Target, a bacterial transcriptional regulator of the BadM/Rrf2 family (possibly one domain of it): MRITTRGRYALRATLALARLSMDGSPVSISRLSEKEQISSVFLEQIFFKLRKAGIVESIRGPGGGFKISQPLDQITIKNVLDAAGEGLVLSPCGNIKKSCSHLNDCISYAIWAEATELVNNFFSSMTLGSIIKKYSAQFDNNIASCKD
Binder, a 90-residue minibinder, as it stands at the start: GYRGVLEQLVREGRAILRARGPSLTKAEVLRIMAEVAAFLRQQARETGSARDRERFIEMAERVDFLAESVTPDNAEEKMAFMVEIFEDNA

The two are predicted to dock like this:
Amino acid sequence: MRITTRGRYALRATLALARLSMDGSPVSISRLSEKEQISSVFLEQIFFKLRKAGIVESIRGPGGGFKISQPLDQITIKNVLDAAGEGLVLSPCGNIKKSCSHLNDCISYAIWAEATELVNNFFSSMTLGSIIKKYSAQFDNNIASCKD
Amino acid sequence: GYRGVLEQLVREGRAILRARGPSLTKAEVLRIMAEVAAFLRQQARETGSARDRERFIEMAERVDFLAESVTPDNAEEKMAFMVEIFEDNA
């Protein structure tokens, strides 16, 4: 299991939006596309999901774009990944089965469920605010994105 | 079905873009998007599949979302984005 391109791009775009819109100004899809080197149509699809999840809000009209809709410390990395459709489940079935036909299968599922919970808890402990603060010096030095 | 409807919309959208792409106005693209969203919502009402109903409604909402950012300067580009979204989800 790995984070897909969708999850990686959703996180990059949301972080870029959070940084660029800190002064309260909306940021256009085209500006985000240029900044992060992510296609505009892909960003449109991502931002549809982010707005539906309440993470971003759109500003209509000329000069419009997007802004983060909640305090940065209230938006976790898990929130962003979930909104983008990046379900982080290590178990093959993804759901808890009520029956176990074999002891080793049941034990294996339990191991994957524990690992899944650890990964989800890790991302739930990180917020957009905490990440921007933690890496503020790197953002000020204009660290290149990891698009490559 | 859902896939077939999206494939039909891709074909029709590509034909419009080939014939009129550079001449498409904001008003024309918004009219087309409104008609496509209404068509998708009608498909949601007509399907017997709860899953396809949800998919059609969501796709109509995506079209509405895209329409919010159409301008005179990006009308053709936004029309092309709509077609690409249908193709990606077919």

The site on the target is mostly helical. S40, V41, E44, Q45, F47, F48, K49, R51 and K52 lie in helices, while S58 and F66 lie in strands. It mixes exposed aromatic rings (F47, F48, F66), basic side chains (K49, R51, K52) and one acidic side chain, E44.

The binder meets this surface with helices 3 and 4. On helix 3, F65 lies among the target's F47, F48, R51 and F66; E58, E61 and R62 rest against F48; L66 touches E44. E61 also forms a salt bridge with K52, and E68 forms one with R51, while R62 sits close to K49, a like charge. On helix 4, K78 pairs with E44, F81 covers S40, V41 and E44, E84 touches V41, I85 lies against Q45, and D88 hydrogen-bonds to Q45.

Everything said here about structure and binding is computed; none of it has been measured at the bench. Each trial makes one replacement in the baseline, the best design so far.

Is the variant with F to W at position 65 a stronger binder than the baseline?

Prediction: no, far weaker. In the baseline, F65 on helix 3 touches the target's F47, F48, R51 and F66. With W65 the model no longer settles on a trustworthy placement, so the new contacts cannot be read. A likely reason is size: tryptophan is bulkier than phenylalanine and may not fit the same space. The baseline is unchanged.

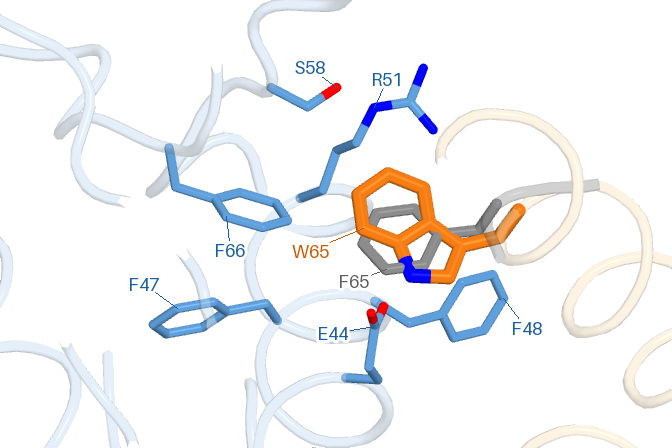
F to W at position 65, with the target's E44, F47, F48, R51, S58 and F66; the old side chain is gray, the new one orange and the target blue. The close-ups each come from a single predicted structure, whose polar contacts are dashed; the discussion ignores those that don't recur across predictions.

Consider N to D at position 89. Does it raise, lower or preserve binding to the target?

Prediction: it lowers it. N89, on helix 4, only grazes the target's Q45. D89 has no reliable modelled placement, so its contacts say little. The replacement swaps a neutral side chain for a negative one of similar size, so the added charge is the probable cause. The baseline stays.

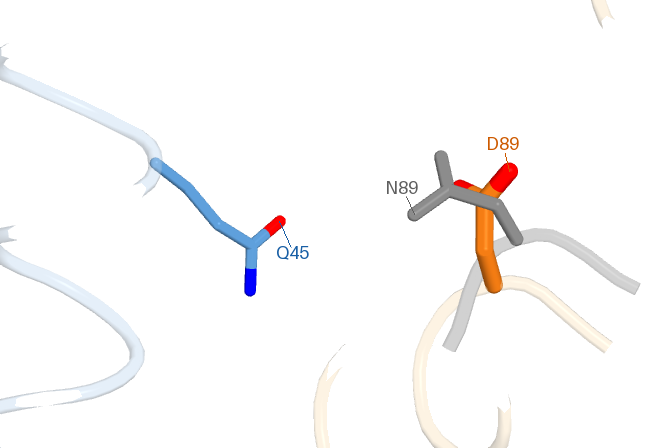
N to D at position 89, with the target's Q45.

I'm planning to introduce E to D at position 58. What happens to binding?

Prediction: binding stays about where it is. E58, on helix 3, lies against the target's F48; the shorter D58 instead forms a salt bridge with K52. The negative charge is kept, and one modest contact seems to stand in for the other. With no gain, the baseline keeps E58.

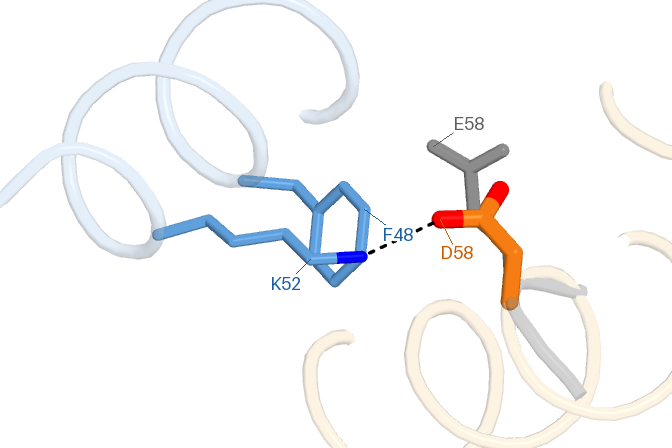
E to D at position 58, with the target's F48 and K52.

Will K to H at position 78 let the binder engage the target more strongly?

Prediction: no, far less strongly. K78, on helix 4, forms a salt bridge with the target's E44. H78 yields no dependable placement. Histidine is shorter than lysine and often uncharged near neutral pH, so it is probably a poorer partner for an acidic residue. K78 remains in the baseline.

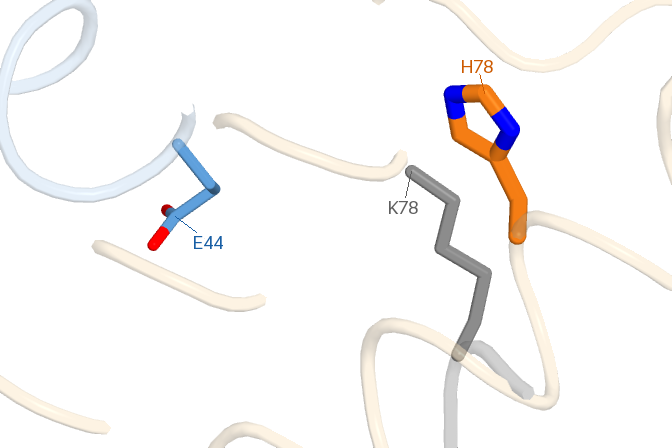
K to H at position 78, with the target's E44.

Does F to M at position 81 reduce binding to the target?

Prediction: no, it increases it. F81, on helix 4, covers the target's S40, V41 and E44, and M81 covers the same three residues. The contact list therefore doesn't explain the gain. Methionine's flexible, unbranched side chain may simply fit this patch more easily than a rigid ring. The variant with M81 becomes the baseline.

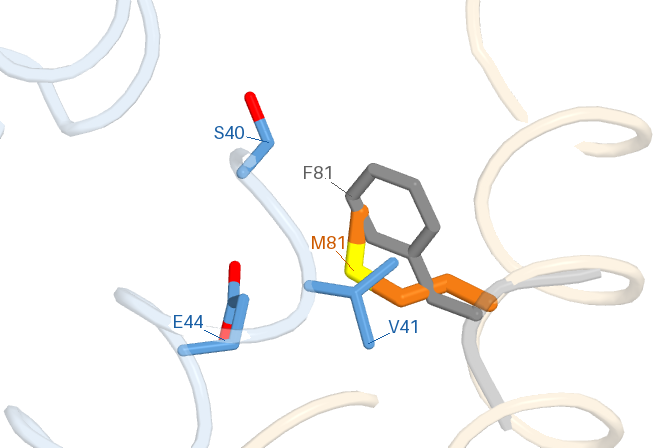
F to M at position 81, with the target's S40, V41 and E44.

Is the variant with S to Y at position 69 a stronger binder than the baseline?

Prediction: no, weaker. S69, on helix 3, makes only slight contact with the target's E44. Y69 reaches much further, hydrogen-bonding to S58 and lying against S58 and F66. More contacts, then, come with weaker predicted binding, and the contacts don't say why; the cost of fitting a large side chain here is one possibility. The baseline keeps S69.

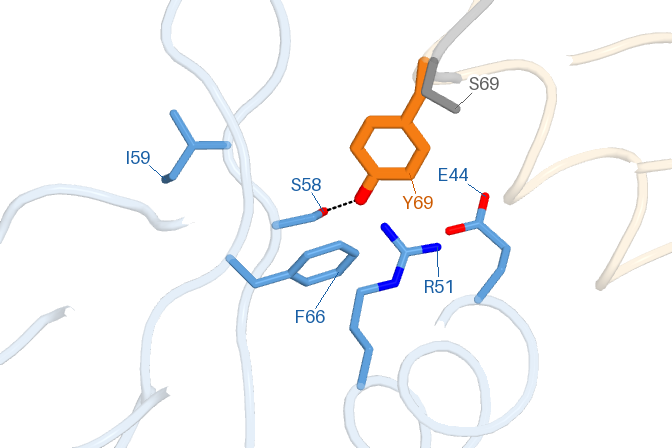
S to Y at position 69, with the target's E44, R51, S58, I59 and F66.

Consider I to G at position 85. Does it raise, lower or preserve binding to the target?

Prediction: it lowers it, by a wide margin. I85, on helix 4, rests against the target's Q45. G85 has no side chain to do so and keeps only a trace of that contact. A hydrogen bond between the binder's R62 and Q45, present in the baseline's model, also disappears. Glycine tends to loosen helices too, which may add to the loss. I85 stays.

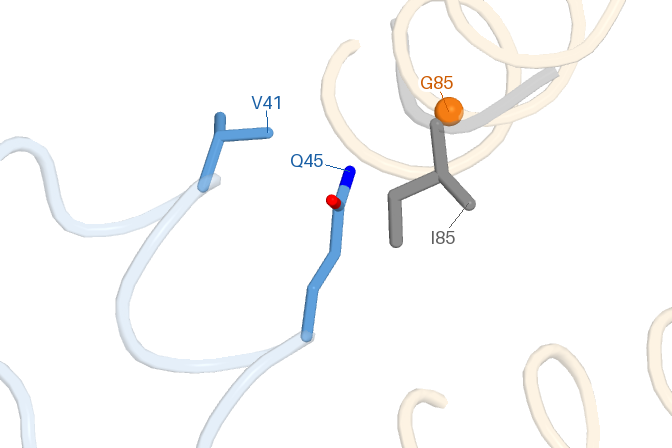
I to G at position 85, with the target's V41 and Q45.

I'm planning to introduce I to L at position 85. What happens to binding?

Prediction: binding decreases. Leucine is as greasy as isoleucine and the same size, yet L85 has little left of the contact with the target's Q45. The hydrogen bonds to Q45 from the binder's R62 and D88 are missing as well. The difference in branching is probably what matters, since little else changes. The baseline keeps I85.

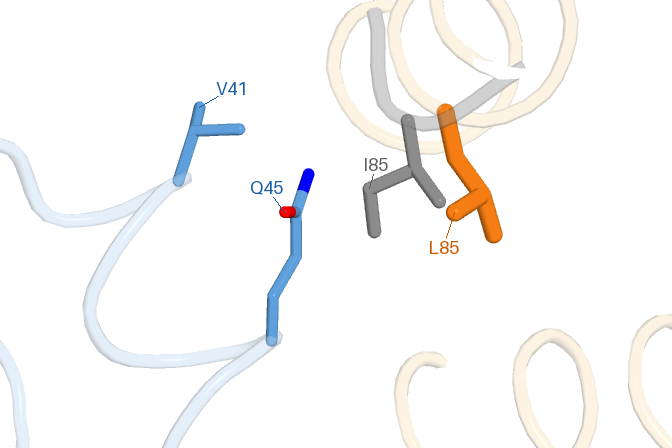
I to L at position 85, with the target's V41 and Q45.

Will L to P at position 66 let the binder engage the target more strongly?

Prediction: no, far less strongly. L66, on helix 3, lies against the target's E44. P66 leaves the model without a credible placement. Proline fits badly within a helix, so the likely damage is to helix 3 itself, which carries much of the interface. The baseline is unchanged.

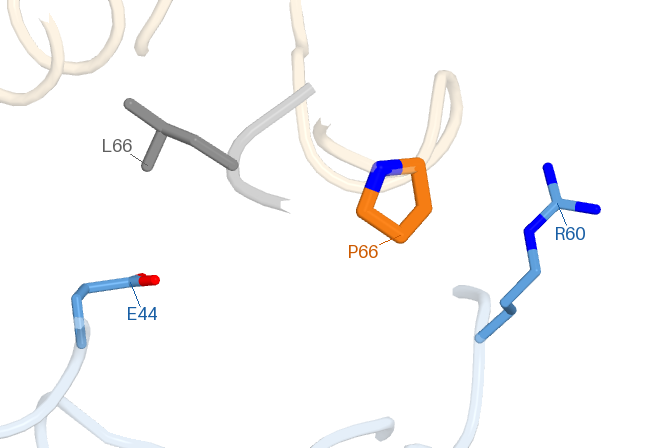
L to P at position 66, the variant laid onto the earlier design's pose, with the target's E44 and R60.

Does E to L at position 84 reduce binding to the target?

Prediction: no, binding holds. E84, on helix 4, touches the target's V41, and L84 does the same. Elsewhere, the binder's E68 picks up a salt bridge with R60, with no overall benefit predicted. Contact with V41 apparently needs no charge here, and a greasier side chain adds nothing noticeable. E84 stays in the baseline.

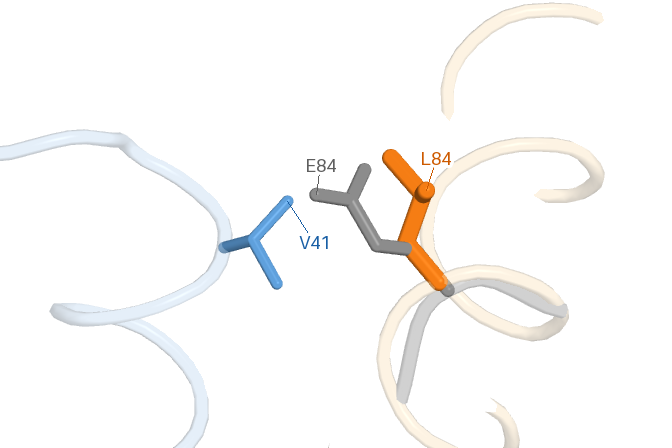
E to L at position 84, with the target's V41.

Is the variant with F to L at position 65 a stronger binder than the baseline?

Prediction: no, far weaker. F65 sits among the target's F47, F48, R51 and F66. L65 is still hydrophobic, but the model finds no placement worth trusting. Leucine is smaller and lacks an aromatic ring, so it probably fills this ring-lined spot less well. F65 stays.

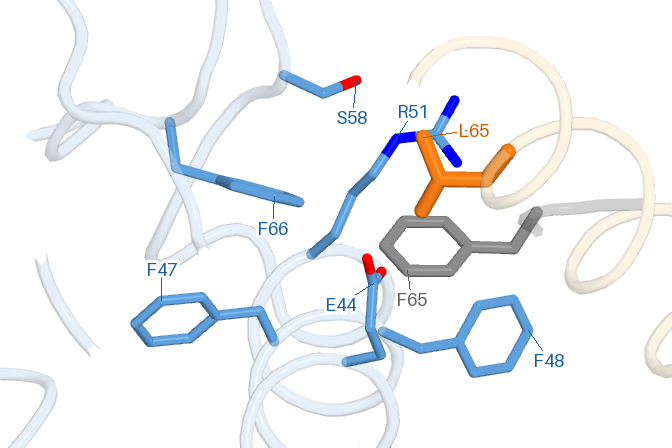
F to L at position 65, with the target's E44, F47, F48, R51, S58 and F66.

Consider V to K at position 36. Does it raise, lower or preserve binding to the target?

Prediction: it raises it. Position 36 is on helix 2, away from the interface, and neither V36 nor K36 holds a lasting contact with the target. The model even loses the hydrogen bond between the binder's R62 and the target's Q45. The contacts therefore leave the gain unexplained; an indirect effect on the binder itself is possible but not shown. The variant with K36, which also carries M81, becomes the baseline.

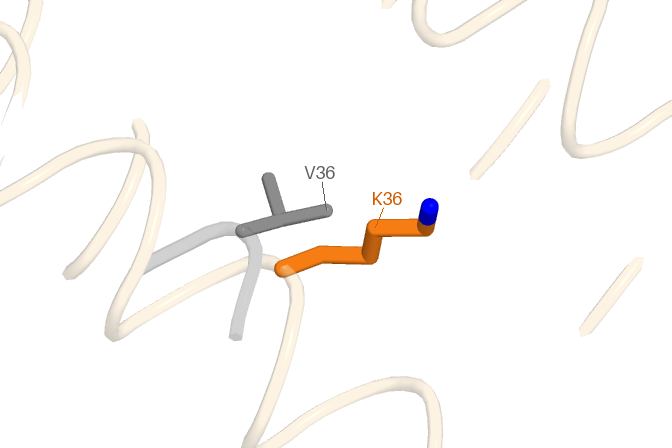
V to K at position 36; no target residue is close enough to be drawn.

I'm planning to introduce E to L at position 61. What happens to binding?

Prediction: binding decreases sharply. E61, on helix 3, does two things: it lies against the target's F48 and forms a salt bridge with K52. L61 keeps the first contact and cannot make the second. The lost charge pairing is the natural suspect. The baseline keeps E61.

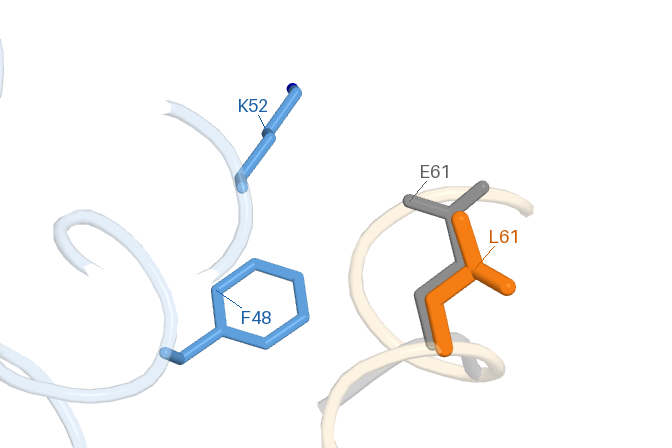
E to L at position 61, with the target's F48 and K52.

Will E to V at position 61 let the binder engage the target more strongly?

Prediction: no, far less strongly. Valine, like leucine, has no charge to offer the target's K52, and it is shorter than glutamate. This time the model gives no firm placement at all, so even the fate of the F48 contact is unclear. Losing the negative charge again looks like the simplest explanation. E61 stays.

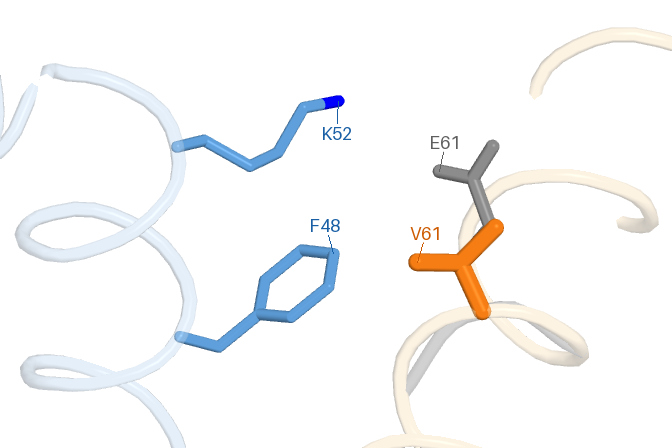
E to V at position 61, the variant laid onto the earlier design's pose, with the target's F48 and K52.

Does K to E at position 78 reduce binding to the target?

Prediction: yes, it reduces it greatly. K78 pairs with the target's E44, and E78 would bring a second negative charge to the same place. The model offers no reliable placement, but repulsion between like charges is a reasonable inference. The baseline keeps K78.

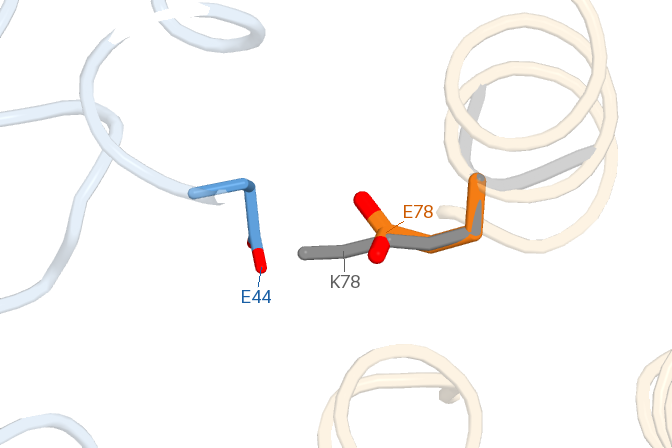
K to E at position 78, the variant laid onto the earlier design's pose, with the target's E44.

Is the variant with F to H at position 65 a stronger binder than the baseline?

Prediction: no, far weaker. Histidine has an aromatic ring, but a smaller and more polar one than the phenylalanine that lies among the target's F47, F48, R51 and F66. H65 has no convincing modelled placement. Its polarity probably suits this largely aromatic spot poorly. F65 stays.

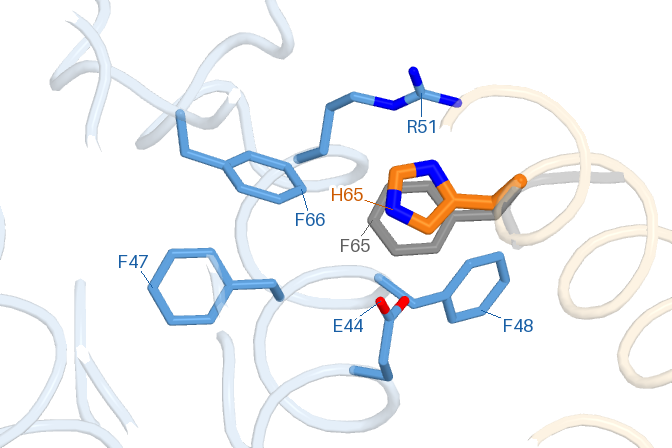
F to H at position 65, the variant laid onto the earlier design's pose, with the target's E44, F47, F48, R51 and F66.

Consider R to M at position 62. Does it raise, lower or preserve binding to the target?

Prediction: it raises it, by a wide margin. R62, on helix 3, lies against the target's F48 but sits near the like-charged K49. M62 keeps F48 and adds contact with E44 and Q45. Nearby, the binder's E58 gains salt bridges with K49 and K52, while M81 lets go of S40. Removing a positive charge from a basic patch, and putting a greasy side chain there, probably helps. The variant with M62 becomes the baseline.

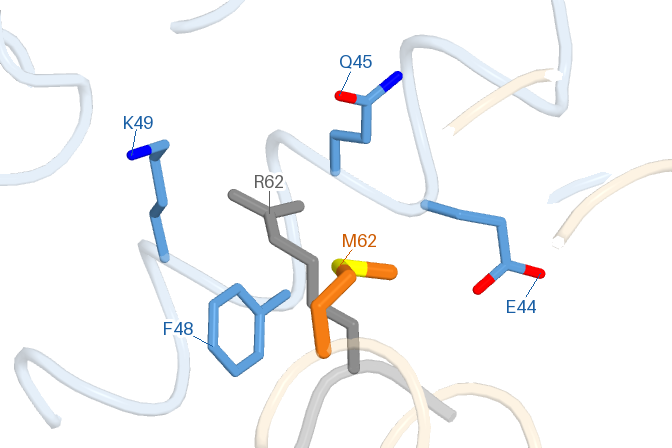
R to M at position 62, with the target's E44, Q45, F48 and K49.

I'm planning to introduce E to R at position 68. What happens to binding?

Prediction: binding decreases. E68, on helix 3, forms a salt bridge with the target's R51. R68 instead places a positive charge close to both R51 and R60. Attraction gives way to likely repulsion, which fits the drop. The baseline keeps E68.

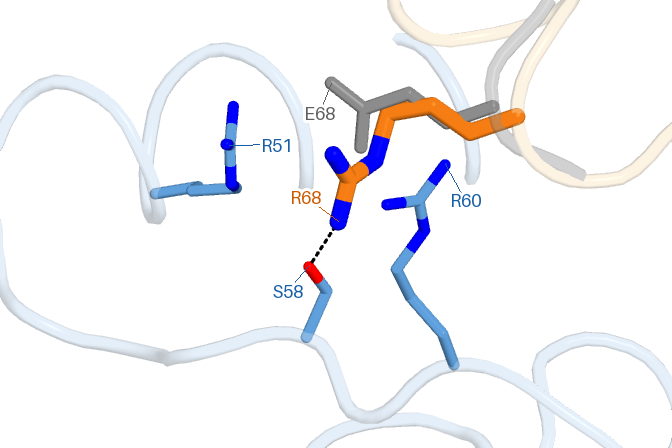
E to R at position 68, with the target's R51, S58 and R60.

The best design overall is therefore the one carrying V36K, R62M and F81M together, predicted to bind far more strongly than the starting binder: GYRGVLEQLVREGRAILRARGPSLTKAEVLRIMAEKAAFLRQQARETGSARDRERFIEMAEMVDFLAESVTPDNAEEKMAMMVEIFEDNA

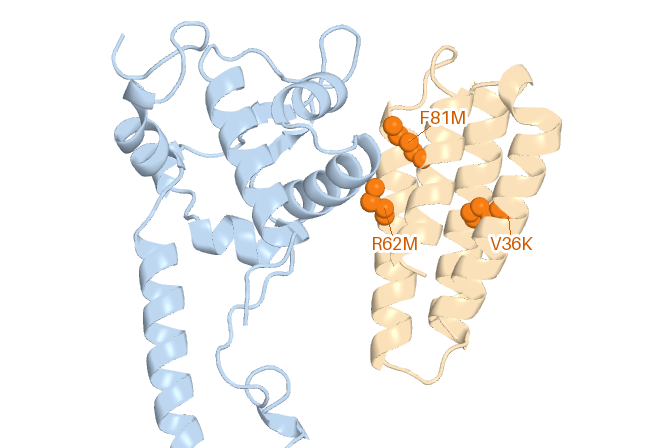
The whole final complex, with the target pale blue, the binder pale orange and the side chains that differ from the start shown as orange spheres.

What does this target want from a binder? The predictions favor a phenylalanine at position 65, set among F47, F48, R51 and F66; larger, smaller and more polar replacements all fare far worse. Around it, they favor negative charge facing the target's basic residues. E61 opposite K52 tolerates neither leucine nor valine, and E68 opposite R51 should not become arginine. Position 58 accepts glutamate or aspartate about equally.

Facing the acidic E44, the predictions favor lysine at position 78, not histidine or glutamate. Methionine is favored at 62, where it covers F48, E44 and Q45 without adding positive charge near K49, and at 81, though there the contacts don't show why it beats phenylalanine. Isoleucine at 85 is preferred beside Q45 over both leucine and glycine.

Some positions teach caution. Position 84 takes glutamate or leucine equally well. Tyrosine at 69 gains contacts yet is predicted to bind less well, so contact count alone is a poor guide. Aspartate at 89 is best avoided, as is proline at 66, within helix 3. Lysine at 36 helps in the predictions without touching the target, and its reason remains open.